# Reading an antibody interface on antibiotic biosynthesis monooxygenase

The surface this antibody Fv covers is mostly helical, with a few strand residues alongside, and it mixes leucines and aromatic rings with lysine, arginine and glutamate. It belongs to a bacterial antibiotic biosynthesis monooxygenase. All structures and binding outcomes here come from computation, and none has been measured.

Target: MSGKLVVRMAELEIDPDQLEAYRALLAEEIEASVTLEDGVLSLHVVSIKDSPHKIRILEVYASSKAYEVHLRTPHFLKYKSGTAGMVTSLTLVDVEPVMMRAKP

Starting design: VH: QVQLQESGAGLVKPSETLSLTCGVAGGDISLYFLSWIRQPPGKGLEWIGEIFDFEYINYNPSLKSRVTISVDTSKSQFSLKLSSVTAADTAVYYCARSSDDIKIIVAFVYWGQGTLVTVSS VL: DIQMTQSPSILSASVGDRVTITCRASQSIDDDLAWYQQKPGKAPTLVIYDASNLYSGVPSRFSGTESGTEFTLTISSLQPDDFATYYCQQYDETSYTFGQGTKLEIK

Predicted starting complex, target first:
Amino acid sequence: MSGKLVVRMAELEIDPDQLEAYRALLAEEIEASVTLEDGVLSLHVVSIKDSPHKIRILEVYASSKAYEVHLRTPHFLKYKSGTAGMVTSLTLVDVEPVMMRAKP
Amino acid sequence: QVQLQESGAGLVKPSETLSLTCGVAGGDISLYFLSWIRQPPGKGLEWIGEIFDFEYINYNPSLKSRVTISVDTSKSQFSLKLSSVTAADTAVYYCARSSDDIKIIVAFVYWGQGTLVTVSS
Amino acid sequence: DIQMTQSPSILSASVGDRVTITCRASQSIDDDLAWYQQKPGKAPTLVIYDASNLYSGVPSRFSGTESGTEFTLTISSLQPDDFATYYCQQYDETSYTFGQGTKLEIK
Repeated sequence: MSGKLVVRMAELEIDPDQLEAYRALLAEEIEASVTLEDGVLSLHVVSIKDSPHKIRILEVYASSKAYEVHLRTPHFLKYKSGTAGMVTSLTLVDVEPVMMRAKP
Repeated sequence: QVQLQESGAGLVKPSETLSLTCGVAGGDISLYFLSWIRQPPGKGLEWIGEIFDFEYINYNPSLKSRVTISVDTSKSQFSLKLSSVTAADTAVYYCARSSDDIKIIVAFVYWGQGTLVTVSS
Repeated sequence: DIQMTQSPSILSASVGDRVTITCRASQSIDDDLAWYQQKPGKAPTLVIYDASNLYSGVPSRFSGTESGTEFTLTISSLQPDDFATYYCQQYDETSYTFGQGTKLEIK
């Protein structure tokens, strides 16, 4: 089946005392995911202005299969395990793309 | 010490819902893939489905219309519901968990001891 | 679904024998193949993962090999504890599937 995109918005709150360590682990995971996984189309990470511990990630995967592969990668599992004690809140919101445009 | 223990009713009437719970000790269950597998008496093994925290769930297509797997991380438990059962659903039901070693991606590393569920009037 | 065909269905052997059990996948599964041992009334236990890697605590007389879509479990010198049913299982893609099993019996 040709892939229907899987698009998710991750909404995180991070323990402020561990924010620097969290960002290091996240940066490693993001880089590995985009570089090593053809099915990870984009991962855009922002924080709420003046609230650096409130993080939002827009995740775009090529298909449900690509998402399944991503969850089993060593780099994702290392991130998930290493940040478990740093993340005070995580909400995953399934979203419908309305319009997603980016330059090449 | 990773330990898994299935529990639930061992006898279910046809057309009703089979309901099982697996207690998981030895780690934060949100970090592992958790599975249900069944084995009819004297027969082979059949994967039912898997769950990873609240982020991912997948079911055997042949059972998908009747299966619900859920997790309660605060109780360190996950569950199976199988609706509209028939005699064909009589089996030993196992729960399983993935490894602590992220290099071992096999989902069925630790197994519960299994519980027989009989579907009979 | 990926079909896993195991042979033989029943294997009779004596303590000390070298035995092999074969599993064939209906399509390429790379090395995403596990072997399990199951004794009567007990849950399966992992023996081999990634086609050839011995799981922790498993005796070194067990080994696994692959050639294309054919996978082999070998026990180099059978011990009394090794009489059991053996299953292969692919984890290359969902739905995960098992071979039908090989019952290894004492001759």

Numbering runs sequentially along each chain. Binder residues are marked VH or VL, and unmarked residues belong to the target. Each mutant is built on and compared with the running best, initially the starting design.

## VH Phe52Tyr + VH Glu55Phe

In CDR-H2, VH Phe52 rests against Phe76, Leu77 and Lys80. VH Glu55 forms a salt bridge with Lys80, touches Leu92 and makes a backbone hydrogen bond to Tyr67. What do an added hydroxyl and a new ring do?

Prediction: The calculation disfavors the pair and yields no reliable pose. The hydroxyl may fit poorly, or phenylalanine may fail to compensate for the lost salt bridge.

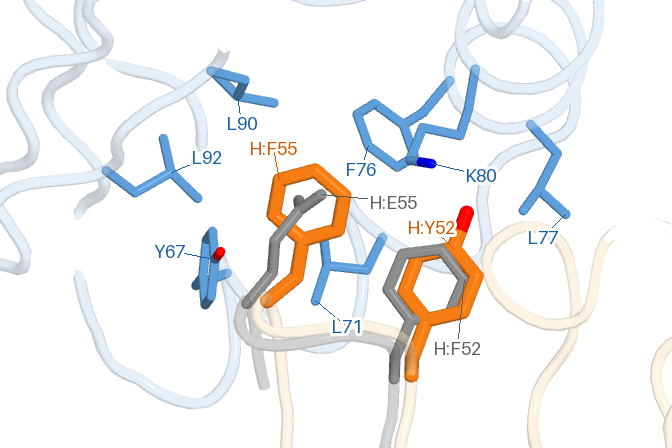
VH Phe52Tyr + VH Glu55Phe near Tyr67, Phe76 and Lys80, with old side chains gray, new ones orange and target residues blue. The close-ups each come from a single predicted structure, whose polar contacts are dashed; the discussion ignores those that don't recur across predictions.

## VH Asp53Trp + VH Glu55Phe

Both original acids pair with Lys80. Can aromatic rings stand in for them?

Prediction: This is expected to hurt badly, and the binder's placement becomes uncertain. Leaving Lys80 without either acidic partner is a plausible cause.

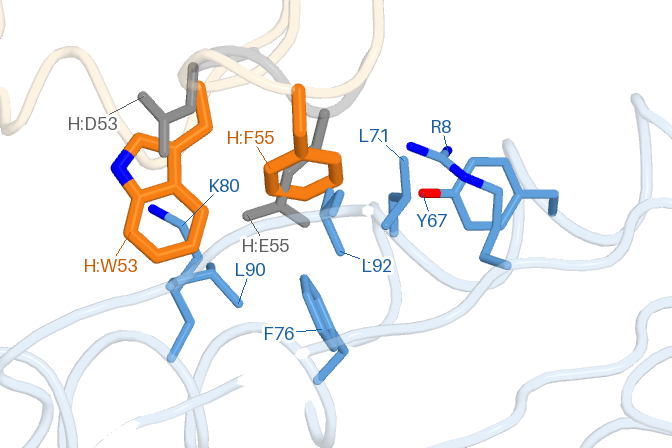
VH Asp53Trp + VH Glu55Phe with Arg8, Tyr67, Lys80 and Leu92.

## VH Phe33Trp + VH Glu55Trp

VH Phe33, in CDR-H1, lies against Leu71 and Arg72, while VH Glu55 reaches Tyr67, Lys80 and Leu92. Is there room for tryptophan at both?

Prediction: The mutant is strongly disfavored, with no dependable structure to inspect. Crowding could be responsible, at either site or both.

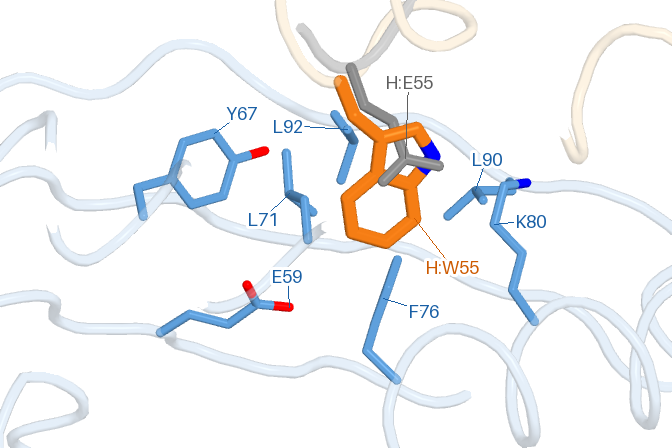
VH Glu55Trp with Tyr67, Leu71, Phe76 and Lys80.

## VH Val106Glu + VL Glu93Asp

VH Val106, in CDR-H3, has no consistent target contact, and VL Glu93, in CDR-L3, only grazes Lys65. What comes of adding one acid and shortening another?

Prediction: The modelled interface improves, and this becomes the running best. VH Glu106 forms a salt bridge with Lys65 and lies against Arg72, while VL Asp93 stays peripheral. VH Phe33 gains contact with Glu68, and VH Ile102 loses Leu77.

The new charge pair probably outweighs repulsion from Glu68, now close to both VH Glu106 and VH Glu50, though neither mutation is tested alone.

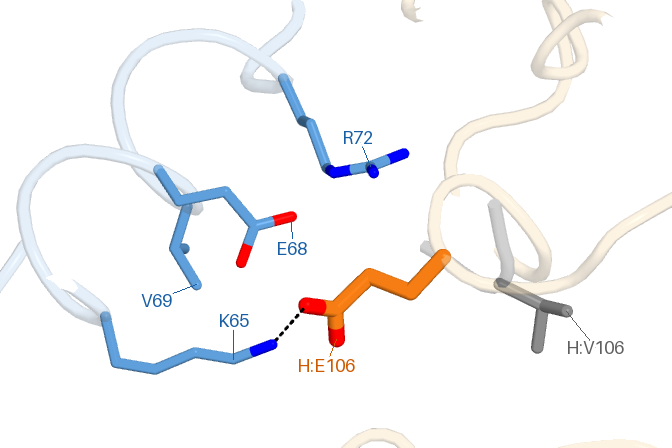
VH Val106Glu with Lys65, Glu68 and Arg72, the old binder overlaid on the new pose.

## VH Phe33His

VH Phe33 now touches Glu68, Leu71 and Arg72. Will a smaller, more polar ring serve?

Prediction: Histidine is heavily disfavored, and the model cannot place the binder reliably. This single change suggests that Leu71 and the carbon chains of its charged neighbors need a broad nonpolar face.

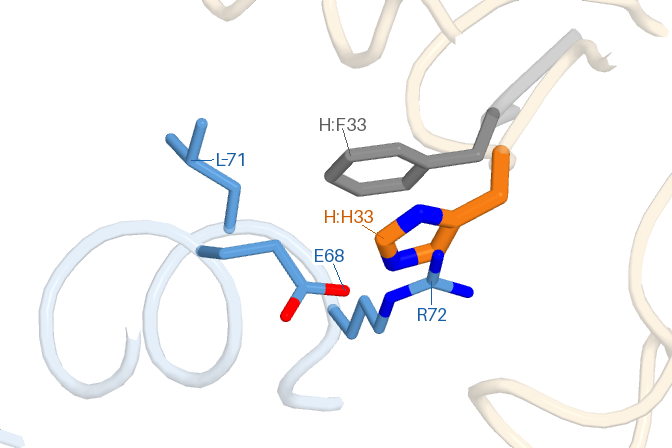
VH Phe33His overlaid on the earlier pose, with Glu68, Leu71 and Arg72.

## VH Phe33Lys + VH Phe52Lys

Between them, these rings cover Glu68, Leu71, Arg72, Phe76, Leu77 and Lys80. How do flexible, positive side chains fare?

Prediction: They are expected to hurt severely, and no clear pose emerges. The likely costs are lost aromatic packing and positive charge near Arg72 and Lys80.

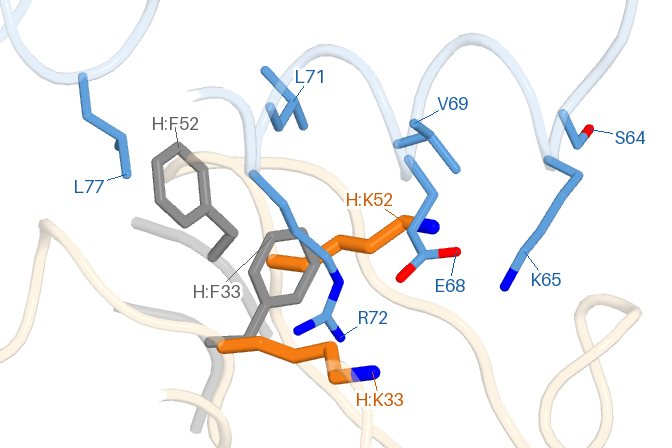
VH Phe33Lys + VH Phe52Lys overlaid on the earlier pose, with Glu68, Leu71, Arg72 and Leu77.

## VH Asp53Tyr + VH Glu55Asp

VH Asp53 and VH Glu55 still share Lys80. Is one short acid, with a tyrosine nearby, enough?

Prediction: The calculation strongly disfavors this, leaving the new contacts unresolved. Tyrosine removes one salt bridge, and aspartate may be too short to keep the other.

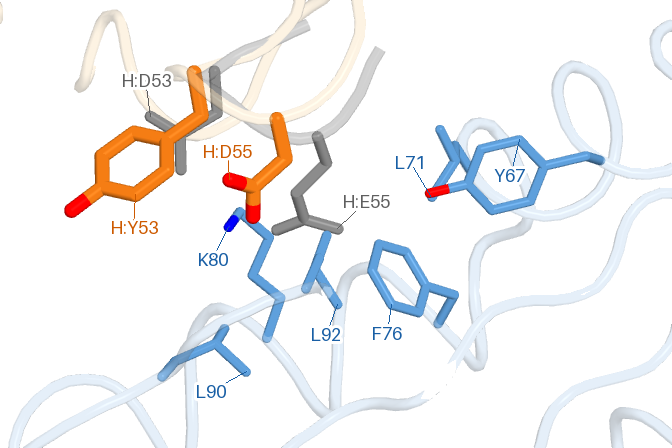
VH Asp53Tyr + VH Glu55Asp overlaid on the earlier pose, with Tyr67, Lys80 and Leu92.

## VH Ile102Glu

VH Ile102, in CDR-H3, leans on Pro74. What happens when a charge replaces this hydrophobic side chain?

Prediction: The mutation is expected to help and joins the running best. VH Glu102 touches the same proline, so the contacts do not explain the gain. Glutamate may simply suit a partly exposed position.

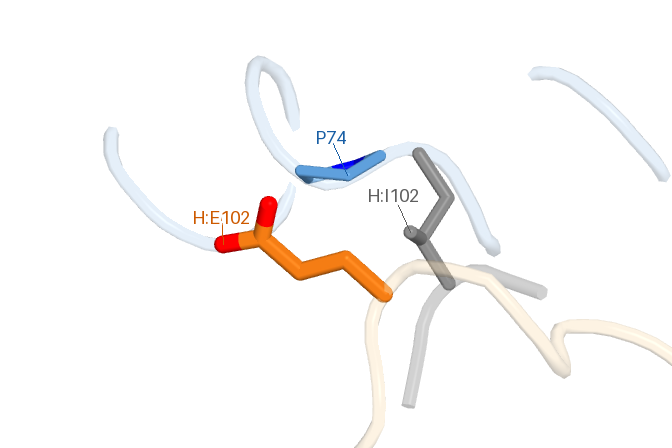
VH Ile102Glu beside Pro74.

## VH Phe52Met

VH Phe52 nestles among Leu71, Phe76, Leu77 and Lys80. Can a flexible nonpolar chain fill the same space?

Prediction: The modelled interface deteriorates. Methionine keeps only Lys80, and VH Glu55 trades Leu92 for Leu71. Hydrophobicity alone seems insufficient, since the ring's breadth lets it span the patch.

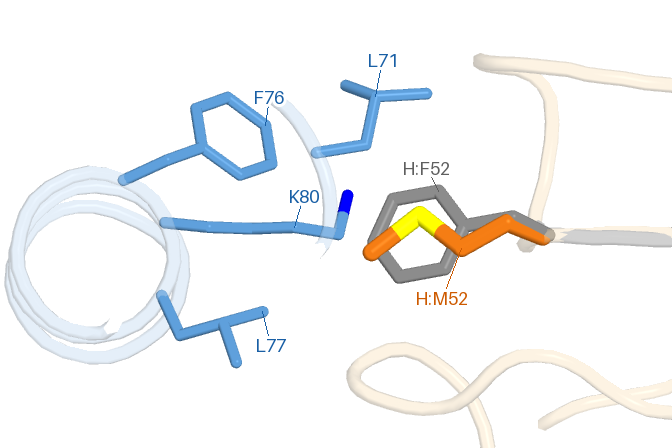
VH Phe52Met with Leu71, Phe76, Leu77 and Lys80.

## VH Tyr56Lys

VH Tyr56, in CDR-H2, lies across Tyr67, Glu68 and Leu71. How does lysine do beside that glutamate?

Prediction: It is sharply disfavored. Lysine touches Glu68 and Leu71 but forms no salt bridge and loses Tyr67. New polar contacts elsewhere, including a salt bridge from VH Glu106 to Arg72, apparently cannot replace the ring's packing.

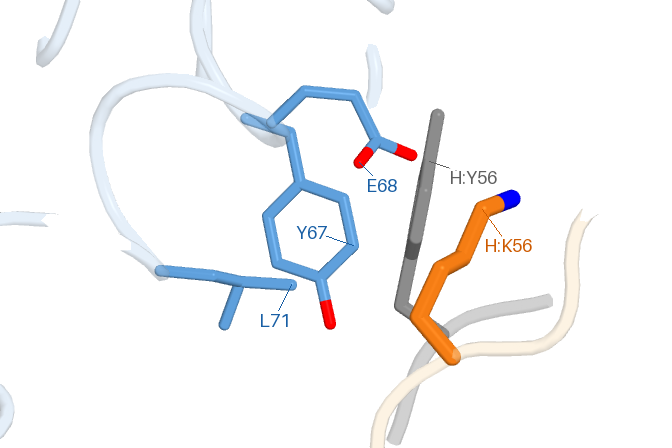
VH Tyr56Lys with Tyr67, Glu68 and Leu71.

## VH Phe33Trp

VH Phe33 sits against Glu68, Leu71 and Arg72. What does the larger ring do on its own?

Prediction: It is expected to hurt. Tryptophan keeps Leu71 and Arg72 and hydrogen-bonds to the Leu71 backbone, but loses Glu68, and the binder shifts. VL Asp32 gains a salt bridge with Lys65, while VH Leu31, VH Phe52 and VH Phe54 lose Lys80, Leu71 and Leu90, respectively. The bulk seems to disturb packing across neighboring loops.

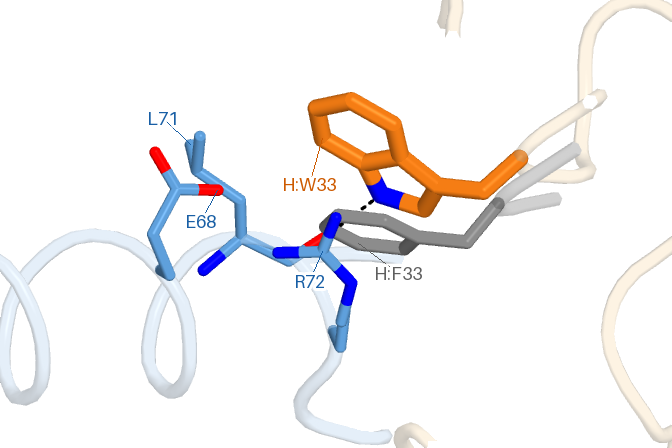
VH Phe33Trp with Glu68, Leu71 and Arg72.

## VH Phe33Gln + VH Glu106Trp

Both original residues touch Arg72, and VH Glu106 also pairs with Lys65. Can the aromatic position turn polar while the acidic one turns aromatic?

Prediction: The exchange is strongly disfavored and gives no trustworthy pose. Losing the ring and losing the salt bridge may both contribute.

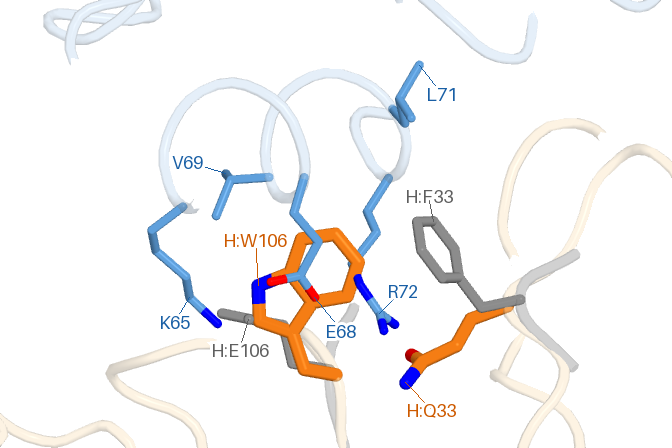
VH Phe33Gln + VH Glu106Trp overlaid on the earlier pose, with Lys65, Glu68, Leu71 and Arg72.

## VL Tyr91Trp + VL Thr94His

In CDR-L3, VL Tyr91 makes a backbone hydrogen bond to Lys65, and VL Thr94 touches Ser64 and Lys65. What do larger side chains bring?

Prediction: The modelled interface deteriorates. VL His94 hydrogen-bonds to Glu68, but VL Trp91 merely rests against Lys65, and the salt bridge from VH Glu106 to that lysine disappears. Depriving Lys65 of polar partners probably costs more than the new bond returns.

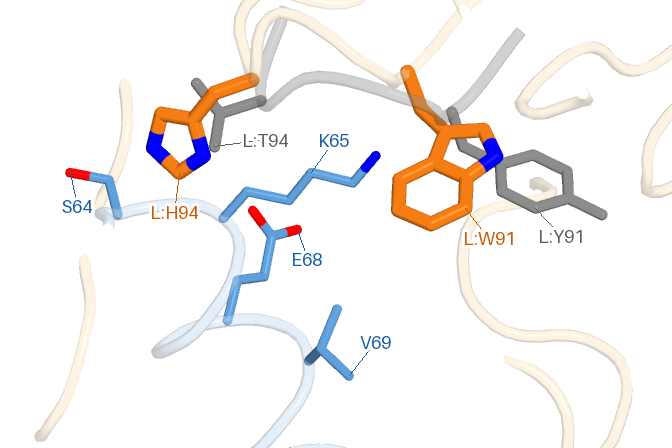
VL Tyr91Trp + VL Thr94His with Ser64, Lys65 and Glu68.

## VH Tyr56Phe

VH Tyr56 contacts Tyr67, Glu68 and Leu71. Does its hydroxyl matter?

Prediction: The calculation is essentially indifferent, and tyrosine stays. Phenylalanine keeps the same partners, which, alongside the lysine result, points to the ring as the useful part.

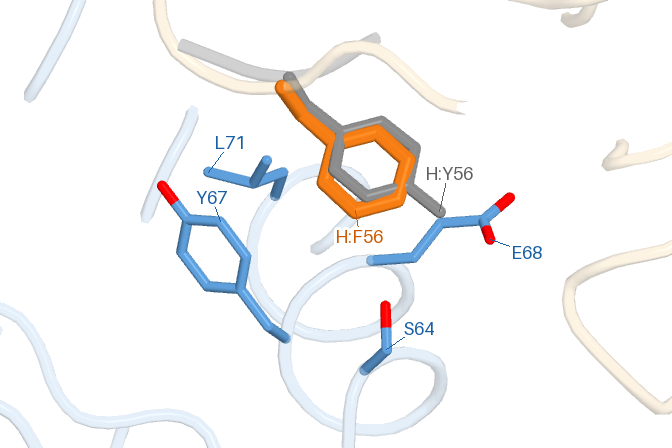
VH Tyr56Phe with Ser64, Tyr67, Glu68 and Leu71.

## VL Asp92Gln

VL Asp92, in CDR-L3, only brushes Lys65. Does a neutral amide change anything?

Prediction: The modelled interface fares about the same, so aspartate is retained. Glutamine is equally peripheral, suggesting that this charge contributes little.

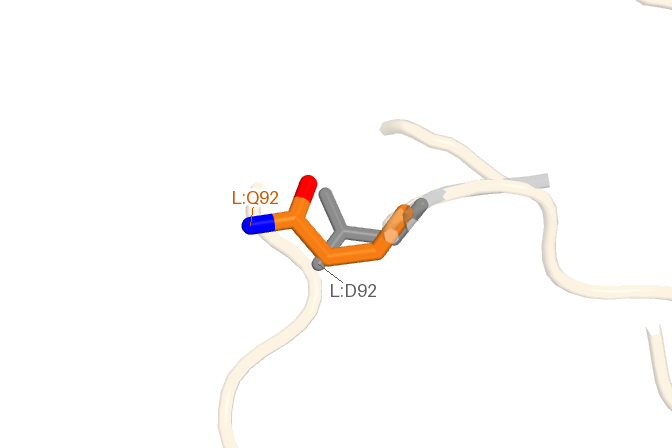
VL Asp92Gln, with no target residue close enough to draw.

## VH Glu55Tyr + VL Tyr96Trp

VH Glu55 engages Tyr67, Lys80 and Leu92, while VL Tyr96, in CDR-L3, hydrogen-bonds to Glu68 and Arg72. What follows from enlarging both?

Prediction: The pair is favored by the calculation and becomes the running best. VH Tyr55 gives up the salt bridge but fits against Leu71, Phe76, Lys80 and Leu92, with backbone hydrogen bonds to Arg8 and Tyr67. Lys80 keeps VH Asp53 and gains a backbone hydrogen bond with VH Ser30. VL Trp96 swaps the old hydrogen bonds for packing against Arg72.

Broader packing plausibly repays the lost polar contacts, though the credit cannot be divided. Earlier mutants with a ring at VH position 55 also altered VH Phe33, VH Phe52 or VH Asp53, which may explain their different outcomes.

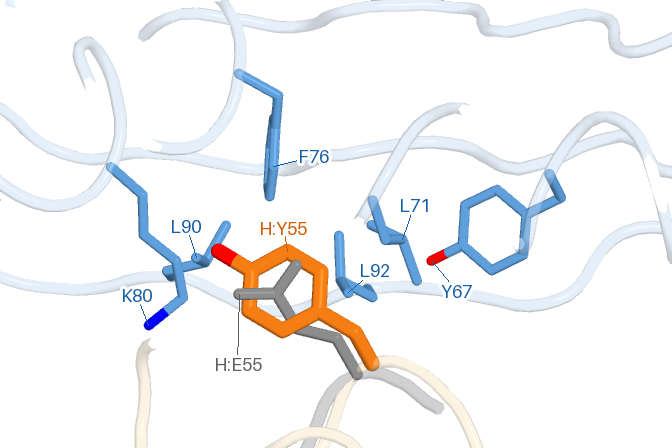
VH Glu55Tyr with Tyr67, Leu71, Phe76, Lys80 and Leu92.

## The resulting design

The overall best carries VH Glu55Tyr + VH Ile102Glu + VH Val106Glu + VL Glu93Asp + VL Tyr96Trp. The calculation strongly favors it over the start and models its interface with confidence.

Final design: VH: QVQLQESGAGLVKPSETLSLTCGVAGGDISLYFLSWIRQPPGKGLEWIGEIFDFYYINYNPSLKSRVTISVDTSKSQFSLKLSSVTAADTAVYYCARSSDDEKIIEAFVYWGQGTLVTVSS VL: DIQMTQSPSILSASVGDRVTITCRASQSIDDDLAWYQQKPGKAPTLVIYDASNLYSGVPSRFSGTESGTEFTLTISSLQPDDFATYYCQQYDDTSWTFGQGTKLEIK

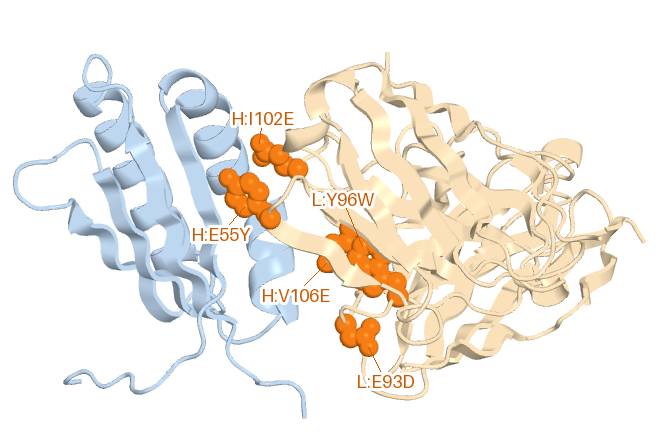
The whole complex, with the target pale blue, the binder pale orange and side chains that differ from the start as orange spheres.

## What this target wants from a binder

The predictions favor an aromatic core around Leu71: phenylalanine at VH positions 33 and 52, and tyrosine or phenylalanine at VH position 56. Tyrosine at VH position 55 and tryptophan at VL position 96, tested together, extend that packing.

Around the core they favor acids, with VH Asp53 facing Lys80, VH Glu106 facing Lys65 and, for less obvious reasons, VH Glu102 beside Pro74. VL position 92 accepts either aspartate or glutamine.

The predictions argue against lysine in the core, a polar or larger residue at VH position 33, methionine at VH position 52, and combinations that strip Lys65 or Lys80 of their acidic partners.